Researcher: The target is a DUF4351 domain-containing protein from Clostridium, possibly just one domain of it.

Target sequence: MTDLGKSLIQEGIEKGKAEGIEEGKAELLIKQLMKKFKKVPNEYKEKIKTLPKETIELIAIDIFELNSVEELERYF

Starting antibody Fv, numbered sequentially along each chain: VH: EVQLVQSGAEVKKPGESLKISCKGSGYSFTSYYIGWVRQMPGKGLEWMGIIYPGDSGTRYSPSFQGQVTISADKSISTAYLQWSSLKASDTAMYYCARLADKETYYEFWGQGTLVTVSS VL: DIQMTQSPSSLSASVGDRVTITCRASQSIYSFLNWYQQKPGKAPKLLIYAASNLQSGVPSRFSGSGSGTDFTLTISSLQPEDFATYYCQQQTLKRATFGQGTKVEVK

Modelled complex:
Amino acid sequence: MTDLGKSLIQEGIEKGKAEGIEEGKAELLIKQLMKKFKKVPNEYKEKIKTLPKETIELIAIDIFELNSVEELERYF
Amino acid sequence: EVQLVQSGAEVKKPGESLKISCKGSGYSFTSYYIGWVRQMPGKGLEWMGIIYPGDSGTRYSPSFQGQVTISADKSISTAYLQWSSLKASDTAMYYCARLADKETYYEFWGQGTLVTVSS
Amino acid sequence: DIQMTQSPSSLSASVGDRVTITCRASQSIYSFLNWYQQKPGKAPKLLIYAASNLQSGVPSRFSGSGSGTDFTLTISSLQPEDFATYYCQQQTLKRATFGQGTKVEVK
Repeated sequence: MTDLGKSLIQEGIEKGKAEGIEEGKAELLIKQLMKKFKKVPNEYKEKIKTLPKETIELIAIDIFELNSVEELERYF
Repeated sequence: EVQLVQSGAEVKKPGESLKISCKGSGYSFTSYYIGWVRQMPGKGLEWMGIIYPGDSGTRYSPSFQGQVTISADKSISTAYLQWSSLKASDTAMYYCARLADKETYYEFWGQGTLVTVSS
Repeated sequence: DIQMTQSPSSLSASVGDRVTITCRASQSIYSFLNWYQQKPGKAPKLLIYAASNLQSGVPSRFSGSGSGTDFTLTISSLQPEDFATYYCQQQTLKRATFGQGTKVEVK
């Protein structure tokens, strides 16, 4: 196995970890929203899964100031 | 060019009502958040609250909740800050500011409205 | 609520000095931290957004760094027009807090 081949394998492992962390952040946010609002429309759950990391972080800071699930529209 | 033009200076007595304005131009007024910031004489900046004129959604700082009303009239592209009964401690400079598009920083600021409340 | 603590509250400096101002948040705000400059009688002016991004038209001697709870504004070589008060600010769509301000005065 070439040194280039080993480098590409390690790069793939690190990319997979980063993507898993982002997906975990979205799932955690969805769980927190369901705990707060009891119901979160599936449409919103699917949108949250596609949000950039920064937007997920923004919602996470504001979550306790949301008065309704519909306010999530401002983040999309 | 984006502009926020605030109403002129006010001299009031305690107990009087007041509504000051912030007119936005050069952009789609209903698509951007407008925030209000107080600066008491010789003091720092204090965030009062924010409004999204598109749906009139408002959020107040806990320190200002129940003390002022933030509103907007989208037909004339104007945001408002209003007191039902002024106190001497309301003497301050008041700024309106607009967030950048889909961002969390105030890119444009009004010139300020000086409010003086004294006997 | 999120508290923002600036340090120092004031400092004296000479033209050409390197100036460093720090800001601490009471909880993680990720990179949702802005820096503003204010001169007497004027509205605040945005310098840095999202912790480290230089606003258009702001001289490159200004820089920002940090994430989480600890943030720094640096002026690499102070100019006469940089004597002013500087504010850090946490801002989201629902929450915002300014630091107390740092006054930079001529020595």

Modeller: Every structure and every effect on binding here is computed, not measured in an experiment.

Researcher: Do VH Y33N, VL Y30V and VL R95N together sacrifice binding strength?

Modeller: Yes, predicted strength drops. VL R95, in CDR-L3, lies against target I61 and E65 and hydrogen bonds to the I61 backbone, whereas the shorter asparagine holds no steady contact. In CDR-L1, valine keeps target E57 but loses the tyrosine's contact with I61. VH 33 gives up only a faint touch on target R74. Uncovering I61 may be the main cost. The starting design remains the incumbent, our best so far.

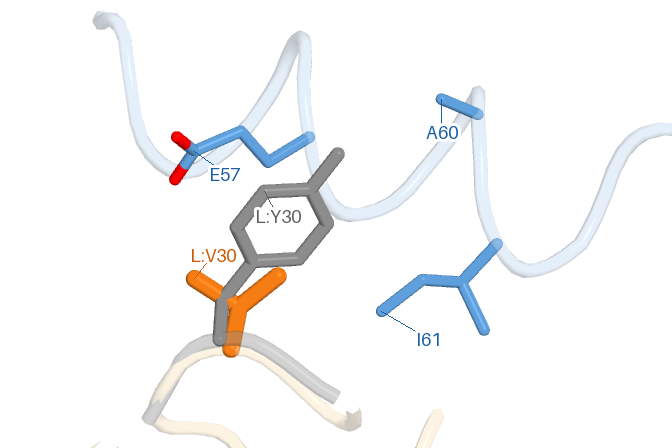
VL Y30V near target E57, A60 and I61, with the old side chain gray, the new one orange and target residues blue. Here and below, any dashes link polar atoms that lie close in one sampled model; the text counts only contacts that most of the models share.

Researcher: What are VL T92S and K94L likely to do to binding?

Modeller: Likely diminish it. VL T92 rests on target L58 and I61 and hydrogen bonds to D62, while VL K94 contacts target D62 and E65 and forms a salt bridge with E71. After the edits the pose shifts: serine meets target F64, leucine meets E57, A60 and I61, and VH R59 loses its salt bridge to E65. Those polar contacts probably help hold the loop in register, so the incumbent stays.

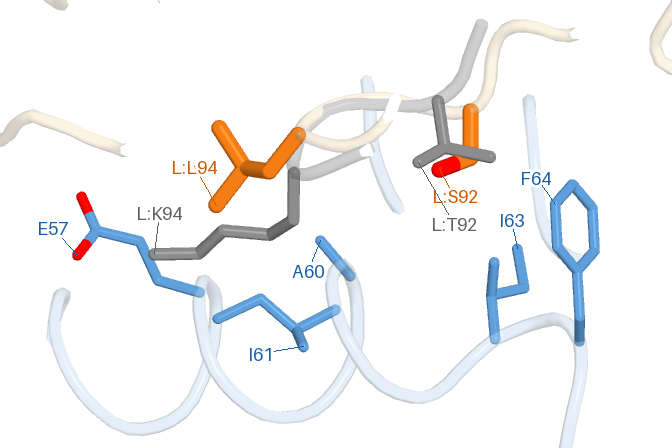
VL K94L and T92S near target E57, I61 and F64, with the old binder laid onto the new pose.

Researcher: Are VL Y30F and F32Y bad news for binding?

Modeller: Yes, very bad news in the prediction. Both CDR-L1 rings cover target E57 and I61, and VL F32 also reaches L58. The edits merely move a hydroxyl from one ring to the other, yet the variant has no reliable pose. A hydroxyl may be hard to bury against L58 and I61, but either edit could be responsible.

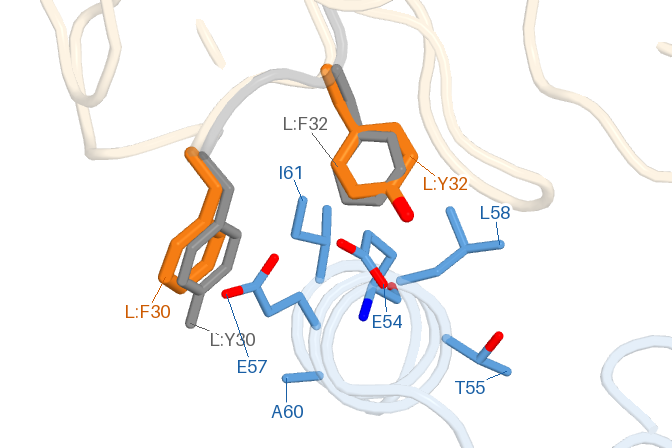
VL F32Y and Y30F near target E57, L58 and I61, with the variant laid onto the earlier pose.

Researcher: Does pairing VH Y52K with VL F32Y cost binding strength?

Modeller: Yes, predicted strength falls sharply, and the antibody cannot be placed with confidence. VH Y52, in CDR-H2, lies against target R74, so lysine would replace a ring with a like charge beside that arginine. VL F32Y recurs, which raises suspicion without isolating it.

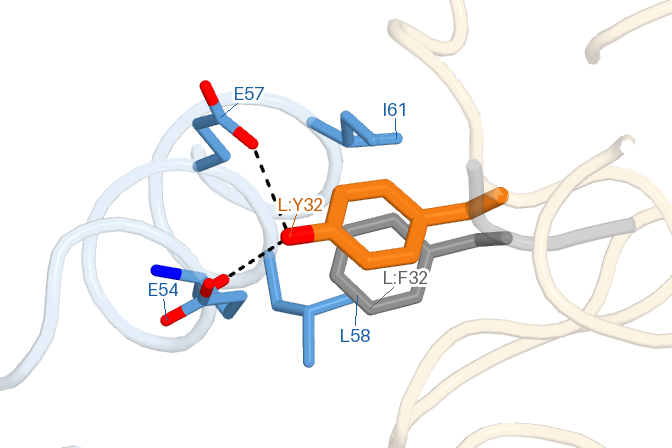
VL F32Y near target E54, E57, L58 and I61.

Researcher: What are VL L93V and R95Y likely to do?

Modeller: Likely weaken binding a great deal. VL L93 spans target L58, R74 and Y75, and its backbone hydrogen bonds to D62. Valine may be too short for that span, and tyrosine may fit poorly where VL R95 meets target I61 and E65. With no dependable pose, both explanations are guesses.

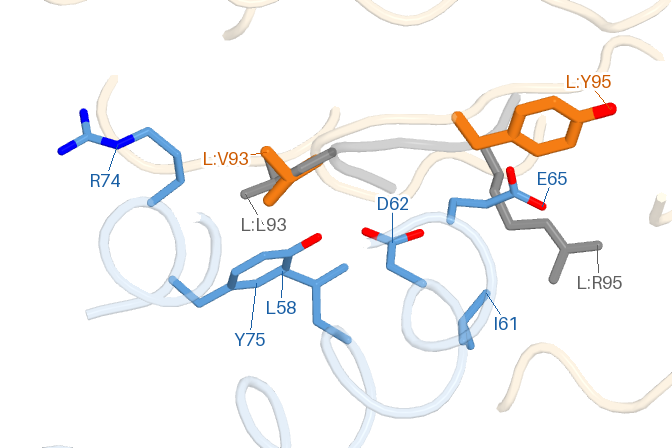
VL L93V and R95Y near target L58, D62, E65 and Y75, with the variant laid onto the earlier pose.

Researcher: Are VH R59K and VL Y30F bad news?

Modeller: No, they are predicted to be good news, and this becomes the incumbent. Lysine in CDR-H2 keeps the arginine's packing and salt bridge with target E65. VL F30 still covers target E57 and I61 and, in this model, also meets Q10, I13 and E14. The more hydrophobic ring may suit those isoleucines, though credit belongs to the pair. Y30F is evidently tolerable, which points to F32Y in their earlier pairing.

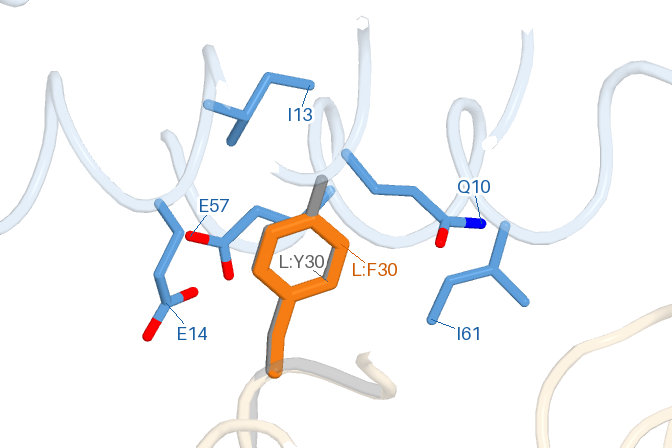
VL Y30F near target Q10, I13, E14, E57 and I61, with the old binder laid onto the new pose.

Researcher: Do VH K59N and VL Q90N sacrifice strength?

Modeller: No, predicted strength improves, and both edits pass into the new incumbent. The contacts don't explain why. Asparagine at VH 59 gives up the salt bridge and only grazes target E65, VL 90 has no steady target contact before or after, and VL K94 loses its backbone hydrogen bond to target D62. That salt bridge, at least, appears dispensable.

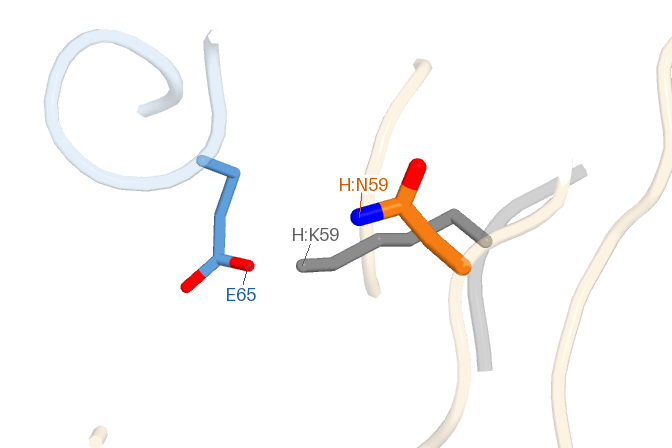
VH K59N beside target E65.

Researcher: What should we expect from VL F32Y with T92I?

Modeller: Much weaker predicted binding, with no credible pose. In the incumbent, VL F32 sits against target E54, E57, L58 and I61, and VL T92 touches L58, I61 and D62. Isoleucine cannot make the threonine's hydrogen bond to D62, and tyrosine adds a polar group to a closely surrounded ring. Either could disrupt the fit.

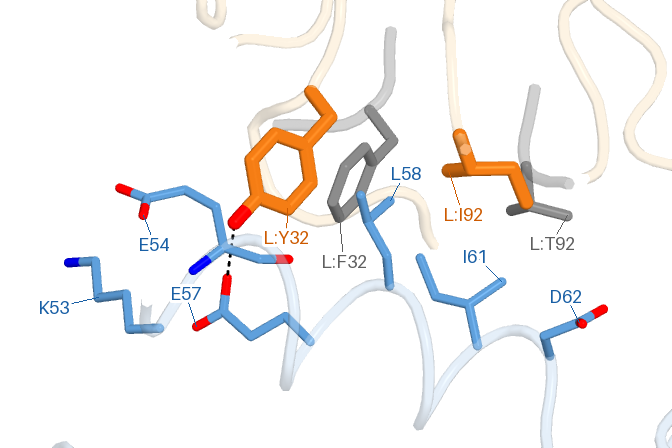
VL F32Y and T92I near target E54, E57, L58, I61 and D62.

Researcher: Is the combination of VH Y33S, VL F30H and VL F32E bad news?

Modeller: Yes, predicted binding is far worse, and the pose becomes uncertain. VH Y33 only brushes target R74, but the two VL phenylalanines cover I61, with F30 now contacting just that residue and E57. Both become more polar, and glutamate at VL 32 would face target E54 and E57. Charge repulsion and lost hydrophobic cover are plausible causes.

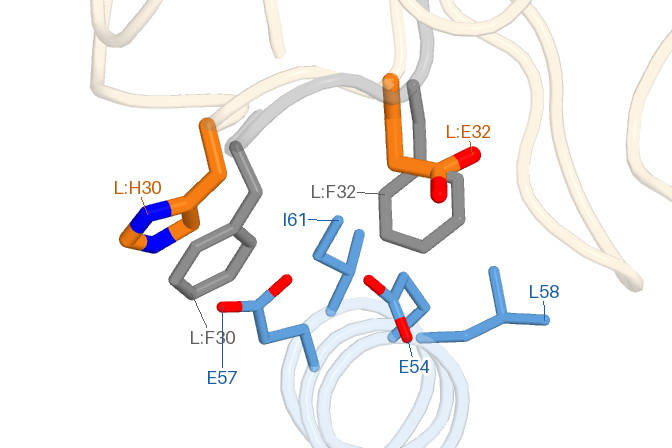
VL F32E and F30H near target E54, E57, L58 and I61, with the variant laid onto the earlier pose.

Researcher: Do VH N59D, VL I29F and VL F32N give up binding strength?

Modeller: Yes, a great deal in the prediction, and no trustworthy pose emerges. Aspartate at VH 59 would bring negative charge near target E65. VL I29 scarcely reaches target I61, and a ring there might crowd its own loop. Asparagine at VL 32 removes the aromatic face covering target L58 and I61. The three effects can't be separated.

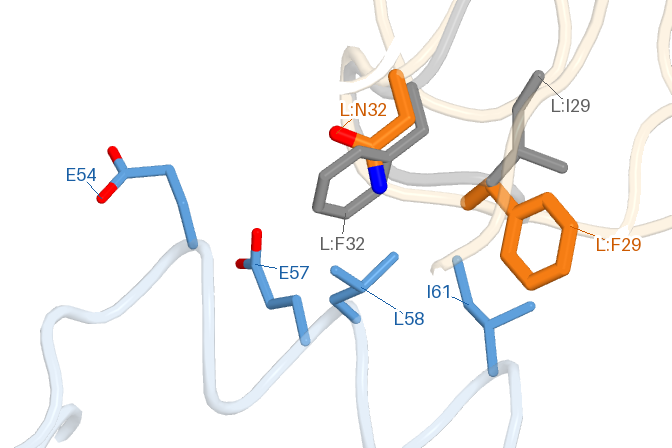
VL F32N and I29F near target E54, E57, L58 and I61, with the variant laid onto the earlier pose.

Researcher: How are VL F30W and F32Y likely to affect binding?

Modeller: They likely reduce it severely. The incumbent's two phenylalanines share target E57 and I61, and enlarging both may overcrowd that stretch of helix. The variant has no settled placement to check this against, and with F32Y present, tryptophan at VL 30 can't be judged alone.

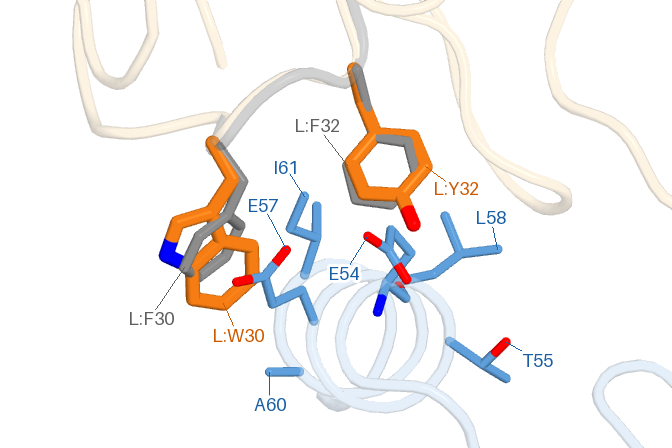
VL F32Y and F30W near target E57, L58 and I61, with the variant laid onto the earlier pose.

Researcher: Would VL F32Y with K94F be bad news?

Modeller: Yes, the predicted loss is large, and the docking is unreliable. VL K94 sits among target D62, E65 and E71, bridging to the last. Phenylalanine offers that acidic cluster neither charge nor a side-chain hydrogen bond, while tyrosine again alters the ring over target L58 and I61. The incumbent stands.

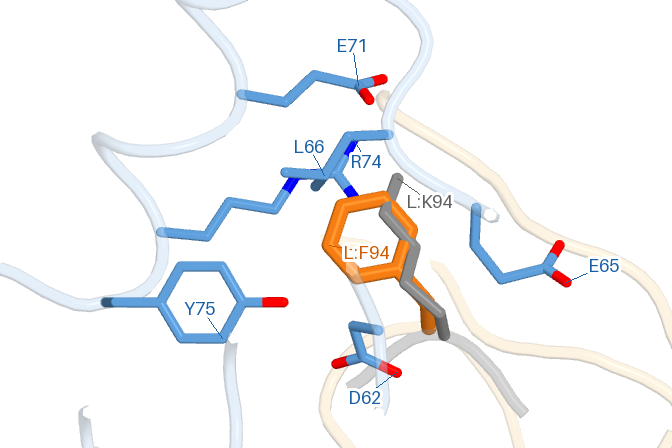
VL K94F near target D62, E65, E71 and R74.

Researcher: Do VH Y52W, VL L93F and VL R95L sacrifice strength?

Modeller: No, predicted strength rises, and all three join the incumbent. VH W52 stays against target R74 without the hydrogen bond that tyrosine makes in the previous incumbent, and its broader ring may suit arginine's flat, charged end. VL F93 lets go of target R74 but keeps L58, Y75 and the backbone hydrogen bond to D62. VL R95 has only a marginal touch on target E65 by this point, whereas leucine packs against it. Better nonpolar fit is a reasonable inference for the set.

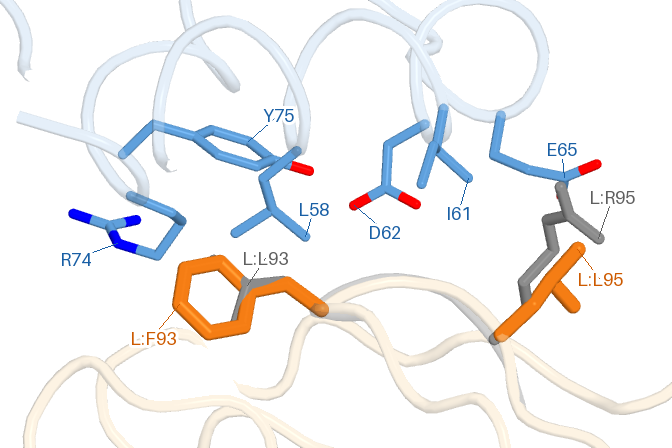
VL L93F and R95L near target L58, D62, E65, R74 and Y75.

Researcher: What are VL F30Y and K94H likely to do to binding?

Modeller: Likely diminish it greatly. Tyrosine keeps the contacts with target E57 and I61. Histidine still touches target D62 and E65 and hydrogen bonds to D62 and Y75, but the E71 salt bridge disappears, and VL F32 loses target E54. New hydrogen bonds may be a poor substitute for lysine's charge and reach, although the restored hydroxyl at VL 30 could also contribute.

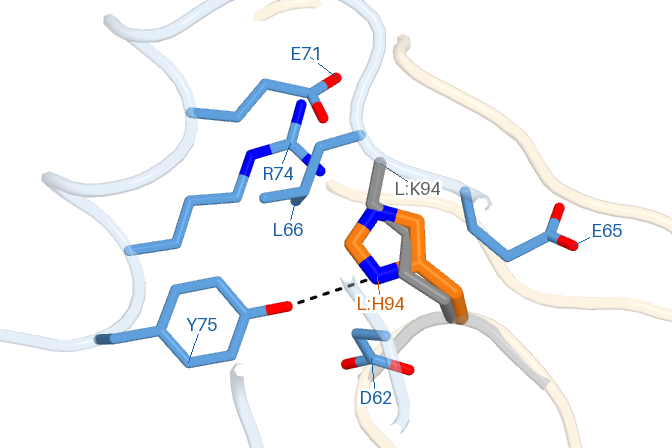
VL K94H near target D62, E65, E71 and Y75.

Researcher: Are VH W52Y, VH G57D and VL K94F bad news?

Modeller: Yes, predicted binding is much poorer, without a convincing pose. VH 52 returns to a smaller ring at target R74, one that earlier designs accommodate. VH G57 has no steady target contact, but aspartate could constrain its loop and adds negative charge against an acidic target. Losing the VL K94 salt bridge to target E71 is again a suspect.

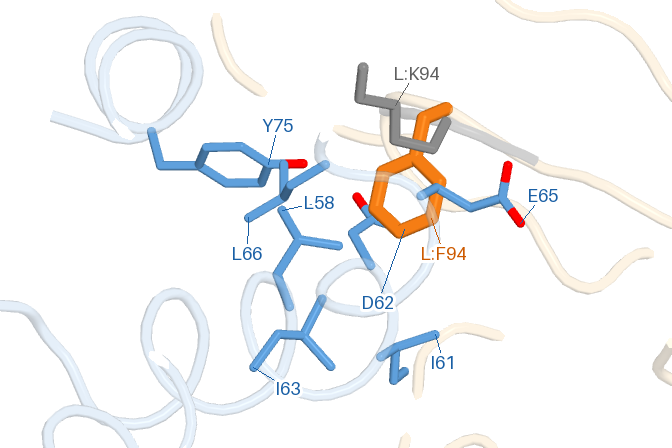
VL K94F near target D62, E65 and Y75, with the variant laid onto the earlier pose.

Researcher: Do VH Y33M and VL L95K cost binding strength?

Modeller: Yes, predicted strength declines despite added contacts. Methionine packs against target R74, which tyrosine hardly reaches, VL F93 meets R74 too, and VL K95 adds a salt bridge to the leucine's contact with target E65. However, VL K94 now lies near the like charge of target R74, and VL F32 loses E54. Those changes may outweigh the gains, so the incumbent stays.

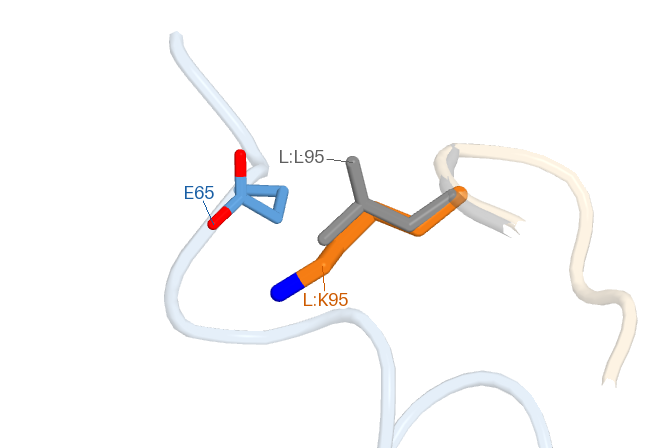
VL L95K beside target E65, with the old binder laid onto the new pose.

Researcher: Which design comes out best overall?

Modeller: The one carrying VH Y52W and R59N with VL Y30F, Q90N, L93F and R95L. Its predicted binding is far better than the start's, and its interface is modelled confidently.

Final sequence: VH: EVQLVQSGAEVKKPGESLKISCKGSGYSFTSYYIGWVRQMPGKGLEWMGIIWPGDSGTNYSPSFQGQVTISADKSISTAYLQWSSLKASDTAMYYCARLADKETYYEFWGQGTLVTVSS VL: DIQMTQSPSSLSASVGDRVTITCRASQSIFSFLNWYQQKPGKAPKLLIYAASNLQSGVPSRFSGSGSGTDFTLTISSLQPEDFATYYCQNQTFKLATFGQGTKVEVK

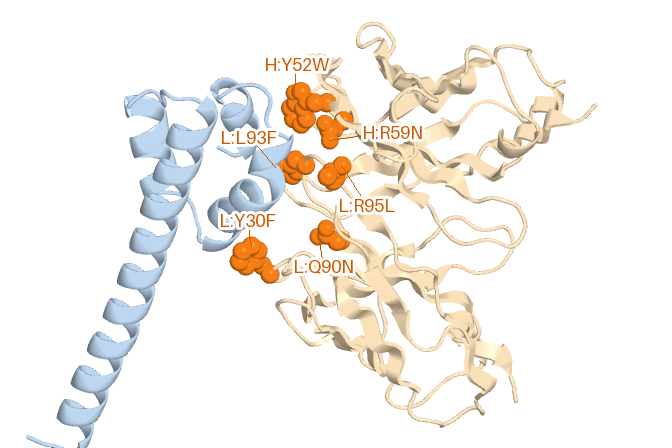
The whole final complex, with the target pale blue, the binder pale orange and side chains that differ from the start as orange spheres.

Researcher: What does this target want from a binder?

Modeller: The predictions favor hydrophobic cover over target L58 and I61, flanked by well-placed polar contacts. VL F30 and F32 cover I61 and its acidic neighbors, while VL F32, VL F93 and VH T104 meet L58, and F93 extends to Y75. Target D62 takes hydrogen bonds from VL T92 and the VL F93 backbone, and E71 pairs with the long, positive VL K94.

At target R74, the favored design offers an aromatic ring, VH W52, and a salt bridge from VH D55. Target E65 needs no salt bridge: VL L95 packs against it, and VH N59 hydrogen bonds to it in the final model.

The predictions argue against replacing VL F32, even with tyrosine, removing the charge at VL 94, changing VL T92, or putting like charges near the target's glutamates or R74. Every trial combines edits, so these are patterns rather than isolated effects, and extra contacts alone don't ensure better predicted binding.